# Reshaping a minibinder for an Echinococcus calcium-binding protein

The target, a calcium-binding protein from Echinococcus: MHIYHRIERALSTLLSTTNMPSAVEAFLQSVDKDGSGTIDTKELLAALGESGLDEKLVQEFINEHDKDHDGQLNLKELKDFLASCGCL

The starting minibinder, 91 residues long: SVKVEMIKLFISAMIKLKDLKRLVKEGKSSKKELRRKARNVRRVFEKMMRATGVNSYDSLLRAAGILFGGKMERNVRKMIEEHEEIAKMLN

Backbone model:
């Protein structure tokens, strides 16, 4: 138990200095749970977790940024949007 | 984390406020329905205040600037101002 904790702390410190995800990357990872690189309305709605947020409105947000018109949003497009808003 | 929660709340507020603004411009919604949607936008701003541990819009804007930078602070300020204009018109 003790040596295991020391190893875990050392690894955590090393990872935090070399490969720590930004808040934007952490959010994107939470939305794209299956690693597909795209998100649909239900995934984004679930990730936002906001009660009373209309699924139709979330679909309209996705459609507004969905250049392929396949009903899904590319994670790069969402990241670019967040960057334009100053979240990066 | 606080930053991740703020990103979620920012997207949520933007989506809800855009819908409210569209409905106001269309002029076909009842005042009761518009007030309900305005309250829903206000509740997201209140969640932002809780997430950052502040109790005023001025403190929230300062917190957003500290967490993300001036661009995010200006975007949150714009949303609050637009919402306040609509809320005043509905009273």

The binder's first helix lay along a hydrophobic target surface that included F27, L48, F61, F81 and L82, bordered by acidic E50 and E64. Its third and fourth helices met the target's tail, S84 to C87. All structures and outcomes here were computed, not measured.

Each variant was built on the working design, the best binder up to that point. Mutations always refer to the binder.

## Along the first helix

The first variant combined S12→V, I15→R, R22→Y and K71→S. S12 had touched target E50, I15 had nestled against target L53, L57 and F61, R22 had grazed L57, and K71 had met the tail. The predicted effect on binding was strongly unfavorable. The binder could not be placed reliably; burying a charge at position 15 was a plausible, though unisolated, cause.

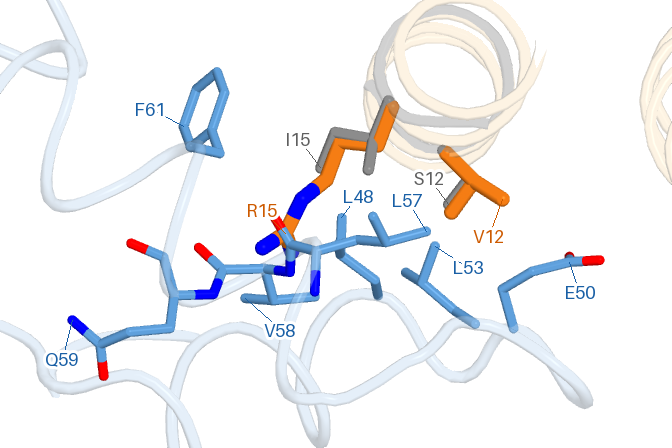
I15→R and S12→V laid onto the earlier pose near target E50, L53, L57 and F61, with old side chains gray, new ones orange and target residues blue. Only one of the repeated predictions is pictured each time, with dashes for its possible hydrogen bonds; the text counts only contacts that most of the models share.

I11→Y replaced a residue in contact with target F27, L48 and L82. Computed binding was far weaker, and no dependable pose emerged. This oily pocket probably could not accommodate tyrosine's bulk or its hydroxyl.

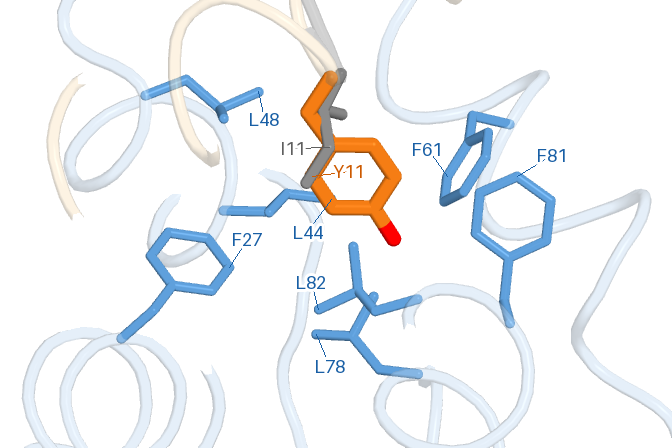
I11→Y among target F27, L48, F61 and L82.

K16→L changed a lysine that touched target L53, formed a salt bridge with E50 and hydrogen-bonded to the S51 backbone. The modelled grip tightened, and this became the working design. Leucine gave up both polar bonds and rested against target G52 and L53, suggesting that nonpolar contact was worth more here than bonds that must compete with water.

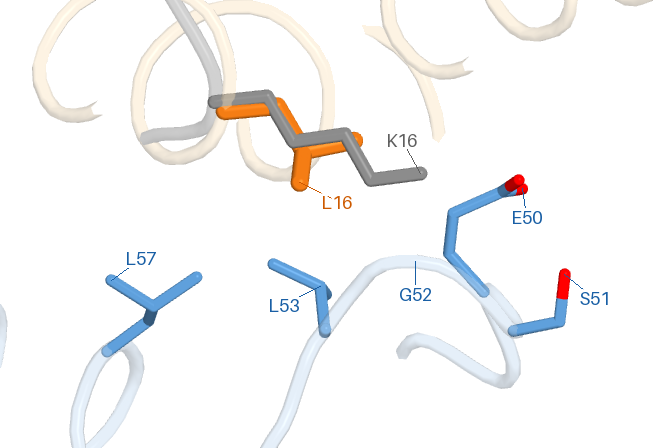
K16→L beside target E50, S51, G52 and L53.

Next came K3→A, K8→Y, K18→W and R43→K. The lysines had met target A23, F27 and E64 respectively, the last through a salt bridge, while R43 skimmed target E50 and S51. Relative to the working design, this was predicted to be a much poorer binder. Y8 hydrogen-bonded to target S30 and W18 spread across L57, E60, F61 and E64, but the E64 bridge vanished and binder I7 left target L82. Those losses may have outweighed the gains.

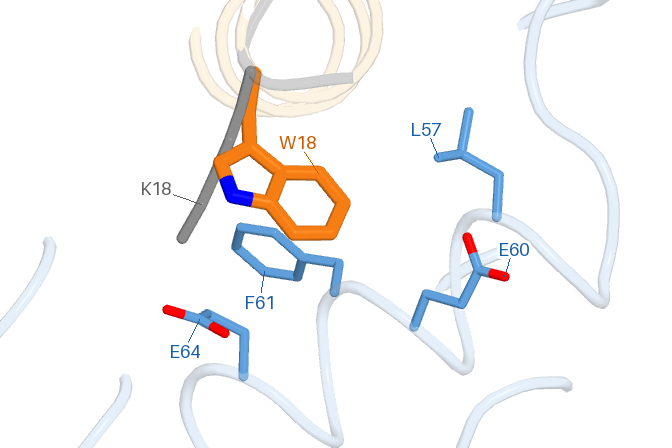
K18→W near target L57, E60, F61 and E64, with the old binder laid onto the new pose.

## The hydrophobic center and its flanking loops

I7→W and I11→M arrived with R43→S and M72→V. I7 had spanned target A23, V24, F27, L82 and C87, with I11 alongside; R43 was peripheral, and M72 touched target C87. Per the model, affinity probably fell sharply. W7 lost target F27, M11 traded target L82 for F61, and V72 kept to the tail. The isoleucines' shapes may have fitted the center better.

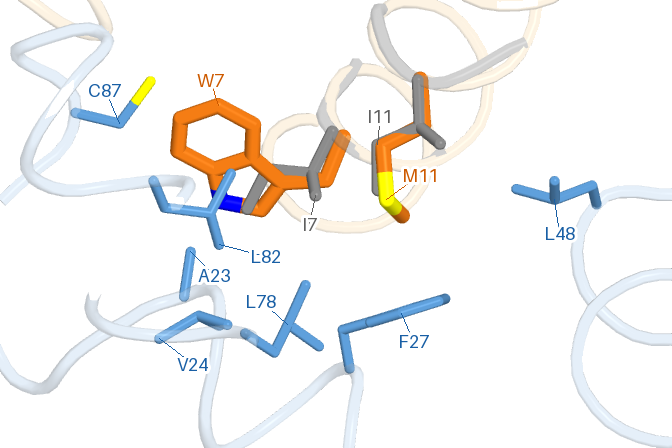
I7→W and I11→M near target V24, F27, L48 and L82, with the old binder laid onto the new pose.

Another variant joined F10→Y, L16→K, D19→N and K78→R. F10 had touched target C85, L16 the target's G52–L53 loop, and D19 target L57; K78 had no steady partner. The computed effect was very unfavorable. Y10 and N19 kept those contacts, and K16 recovered its polar bonds. Undoing the earlier leucine gain likely contributed to the drop.

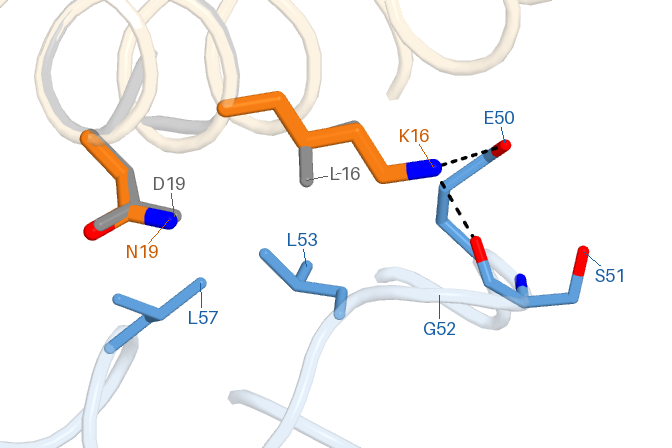
L16→K and D19→N beside target E50, S51, L53 and L57.

I7→L, D19→I, K71→Y and N75→Q altered the central isoleucine, the contact with target L57, and the residues that hydrogen-bonded to the target backbone at S84 and C85. Binding was computed to be much weaker. L7 reached only target A23 and V24, and both hydrogen bonds disappeared, so the center and tail may have suffered together.

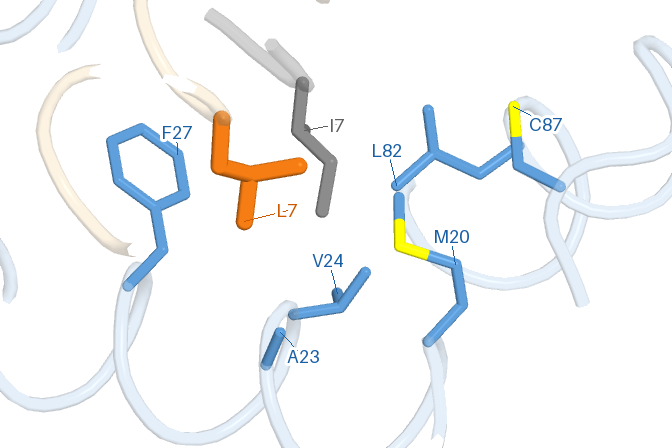
I7→L near target A23, V24, F27, L82 and C87.

F10→Y, K47→R, S59→D and M72→L followed. F10 and M72 had touched the tail, K47 formed a salt bridge with target E50, and S59 made no lasting contact. The predicted grip hardly changed. Y10 stayed on target C85, R47 kept the bridge, and L72 shifted from target C87 to G86, apparently doing similar jobs.

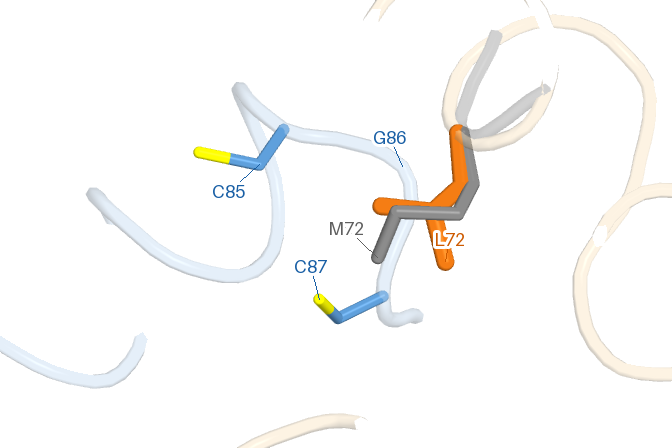
M72→L beside target C85, G86 and C87.

L16→M changed only the residue against target G52 and L53. The result was modelled as roughly equivalent to the working design, which kept its leucine. Methionine reached the same partners, consistent with this loop suiting a medium-sized nonpolar side chain.

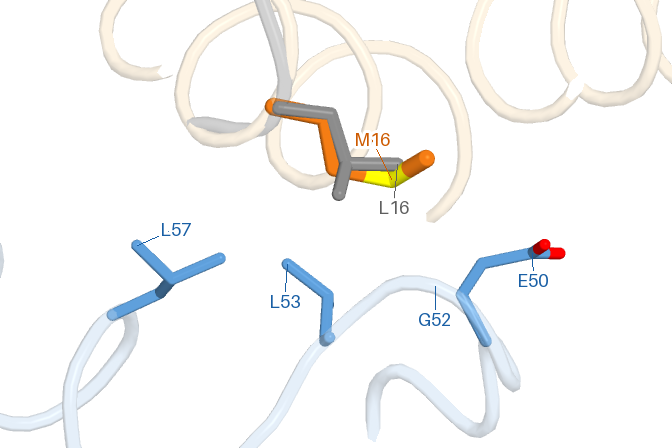
L16→M beside target G52 and L53.

## The rim and the patch around target F27

V4→F, K18→R, D19→V and V44→T were tested together. V4 had touched target A23 and F27, and the others target E64, L57 and E50 respectively. Predicted affinity dropped. F4 left A23 for target A26 and S30 while keeping F27, and R18 retained the salt bridge but sat less closely against E64. The extra bulk may have fitted poorly, though no mutation was isolated.

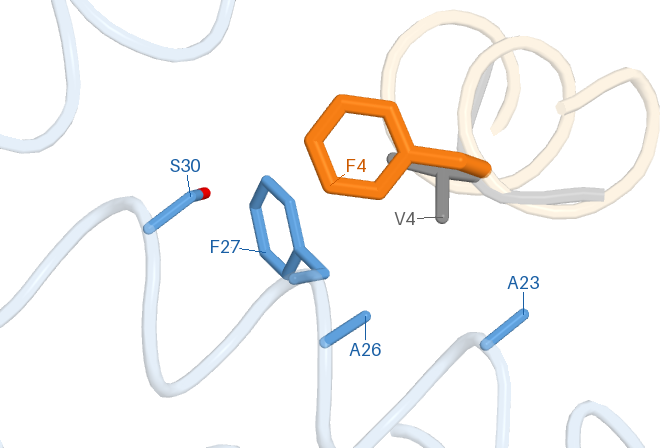
V4→F near target A23, A26, F27 and S30, with the old binder laid onto the new pose.

K32→R changed a second-helix residue with no stable target contact. The computed effect was about neutral. Arginine found no partner either, as expected for a charge-preserving swap away from the interface.

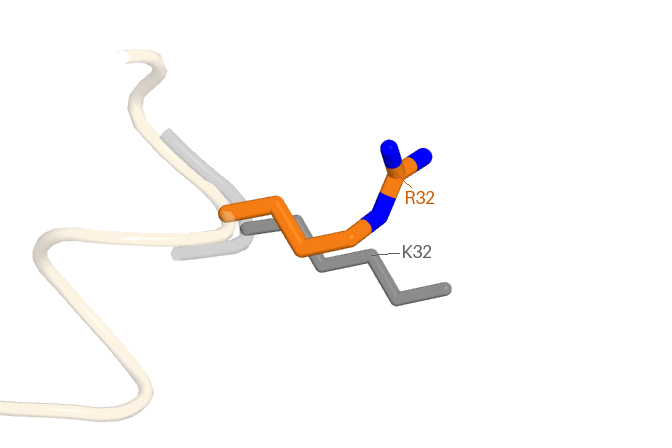
K32→R, with no target residue close enough to draw.

K3→H, K8→L, F10→L and L16→S replaced residues touching target A23, F27, C85 and the G52–L53 loop respectively. Computed binding weakened greatly. L8 added target A47 and L48, but S16 only brushed target L53, and binder I7 lost target A23 and V24. Thinner contact at positions 7 and 16 was a likely cost.

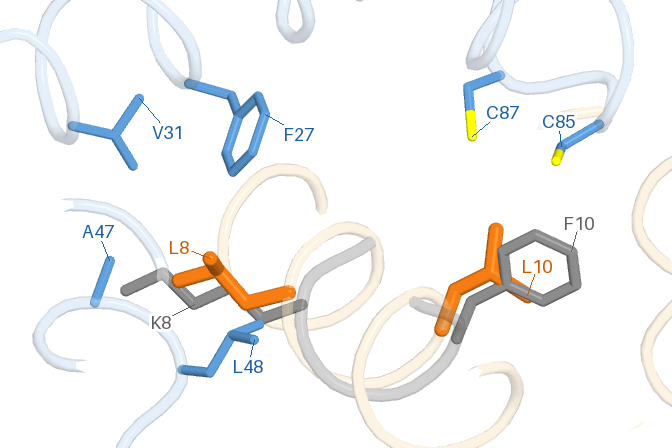
K8→L and F10→L near target F27, A47, L48 and C85.

V4→I, I7→V, L16→Y and K47→Q altered two neighbors of target F27, the loop contact and the bridge to target E50. The modelled grip loosened severely. Y16 hydrogen-bonded to the loop's backbone, but V7 fell short of target L82 and C87, Q47 lost the bridge, and binder K71 lost its bond to target S84. Any of these losses could have mattered.

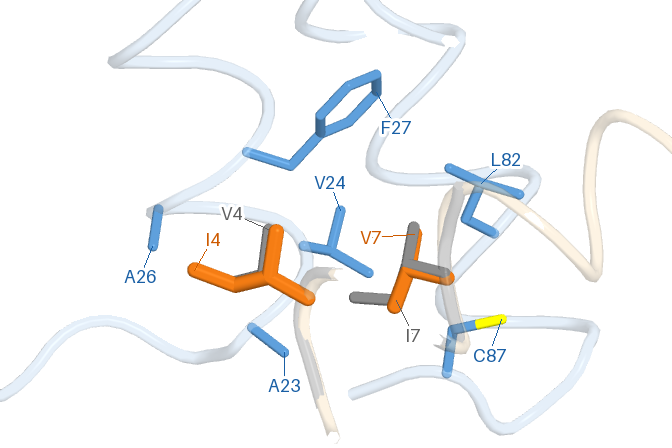
I7→V and V4→I near target A23, A26, F27 and L82.

## The target's tail and the A23 edge

F10→Y, D19→N, M72→G and E85→K came next. The first three positions had touched target C85, L57 and C87, while binder E85 had no regular partner. This was predicted to be a poorer binder than the working design. Y10 gained target C87, but binder I7 lost it and G72 scarcely reached the tail. Glycine, which lacks a side chain and tends to destabilize helices, was a reasonable suspect.

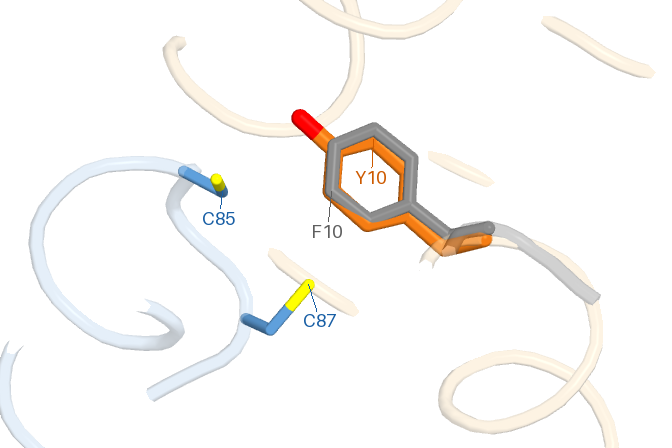
F10→Y beside target C85 and C87.

K3→E reversed the charge of a residue resting on target A23. Per the model, affinity probably stayed about the same, and the working design was unchanged. Glutamate kept the contact, suggesting that charge mattered little there.

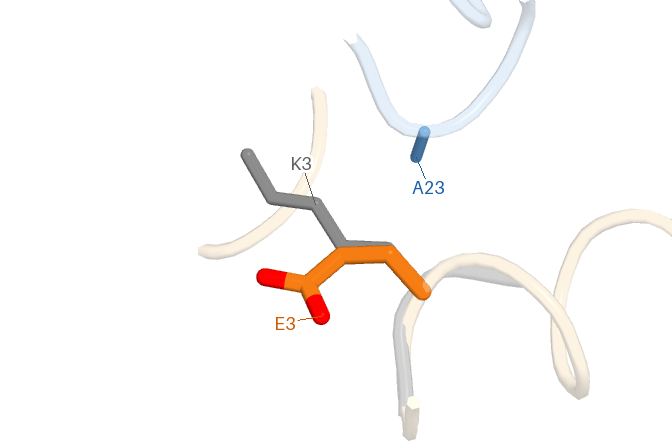
K3→E beside target A23.

## Around target F61 and F81

M14→V shortened a side chain touching target F61 and F81. The predicted effect was essentially neutral. Valine kept only F81, so methionine's contact with F61 seemed to add little.

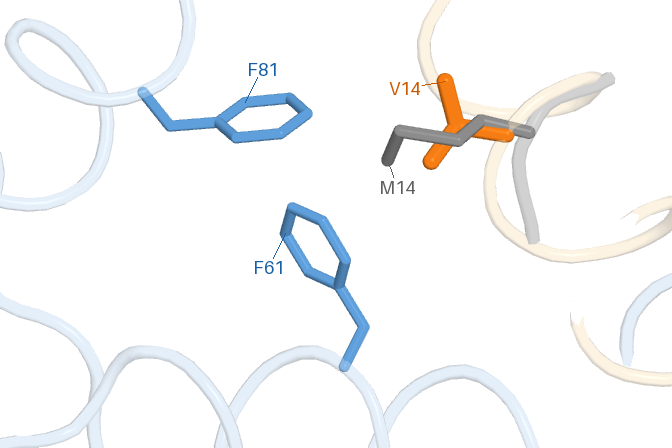
M14→V near target F61 and F81.

M14→K, D19→N, T52→V and K78→R changed that same methionine, the neighbor of target L57, and two residues without steady contacts. Computed binding was about unaltered. N19 stayed on L57, and K14 merely grazed target F81, again suggesting that methionine was dispensable.

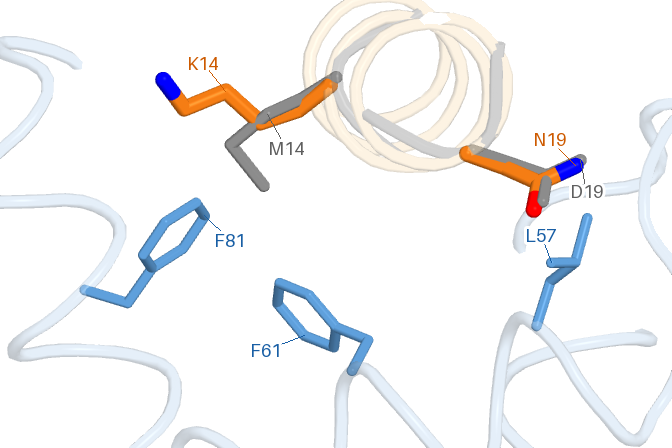
M14→K and D19→N near target L57, F61 and F81.

K3→E, M14→Y, D19→N and M72→F replaced residues touching target A23, the F61–F81 pair, L57 and C87 respectively. The predicted grip tightened, and all four mutations were carried forward. Y14 met both aromatic rings and hydrogen-bonded to target E64, while F72 covered target G86 and C87. Binder F10 gained target F81, although binder I7 lost C87. Since E3 and N19 had appeared in neutral variants, the new aromatics were the likelier contributors, but neither was tested alone.

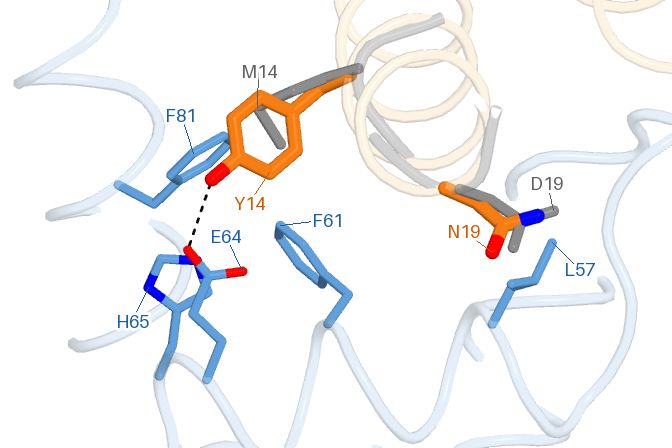
M14→Y and D19→N near target L57, F61, E64 and F81.

## The whole interface

The best design carried K3→E, M14→Y, K16→L, D19→N and M72→F. It was predicted to bind far better than the start, with a confidently modelled interface.

Its sequence: SVEVEMIKLFISAYILLKNLKRLVKEGKSSKKELRRKARNVRRVFEKMMRATGVNSYDSLLRAAGILFGGKFERNVRKMIEEHEEIAKMLN

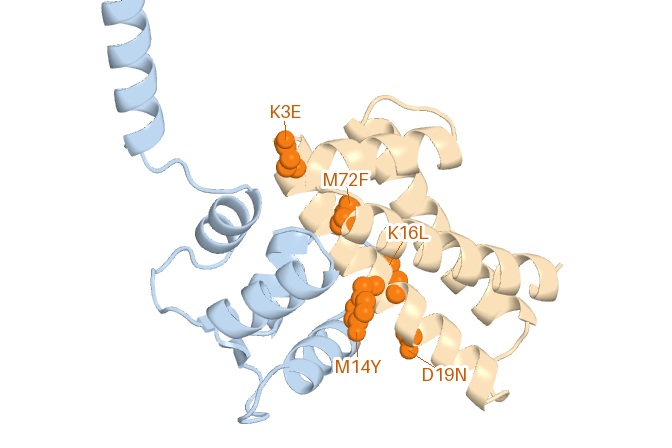
The final complex, with the target pale blue, the binder pale orange and side chains that differ from the start as orange spheres.

The predictions favor a binder whose first helix presents a closely fitted hydrophobic stripe: I7 and I11 against target F27 and L82, and I15 against target L53, L57 and F61. Every variant that altered these isoleucines fared far worse, although only I11→Y was tested alone. Beside them, position 16 is best served by leucine or methionine, even at the price of a salt bridge.

Around that stripe, the favored combination has tyrosine at 14, facing target F61, F81 and E64, and phenylalanine at 72 on the tail. It keeps positive charges at 18 and 47 for target E64 and E50, and hydrogen-bond donors at 71 and 75 for the tail's backbone. The predictions argue against resizing the central isoleucines or making them polar, restoring lysine at 16 and, more tentatively, placing glycine at 72. Extra contacts at the rim are not expected to rescue a disturbed center.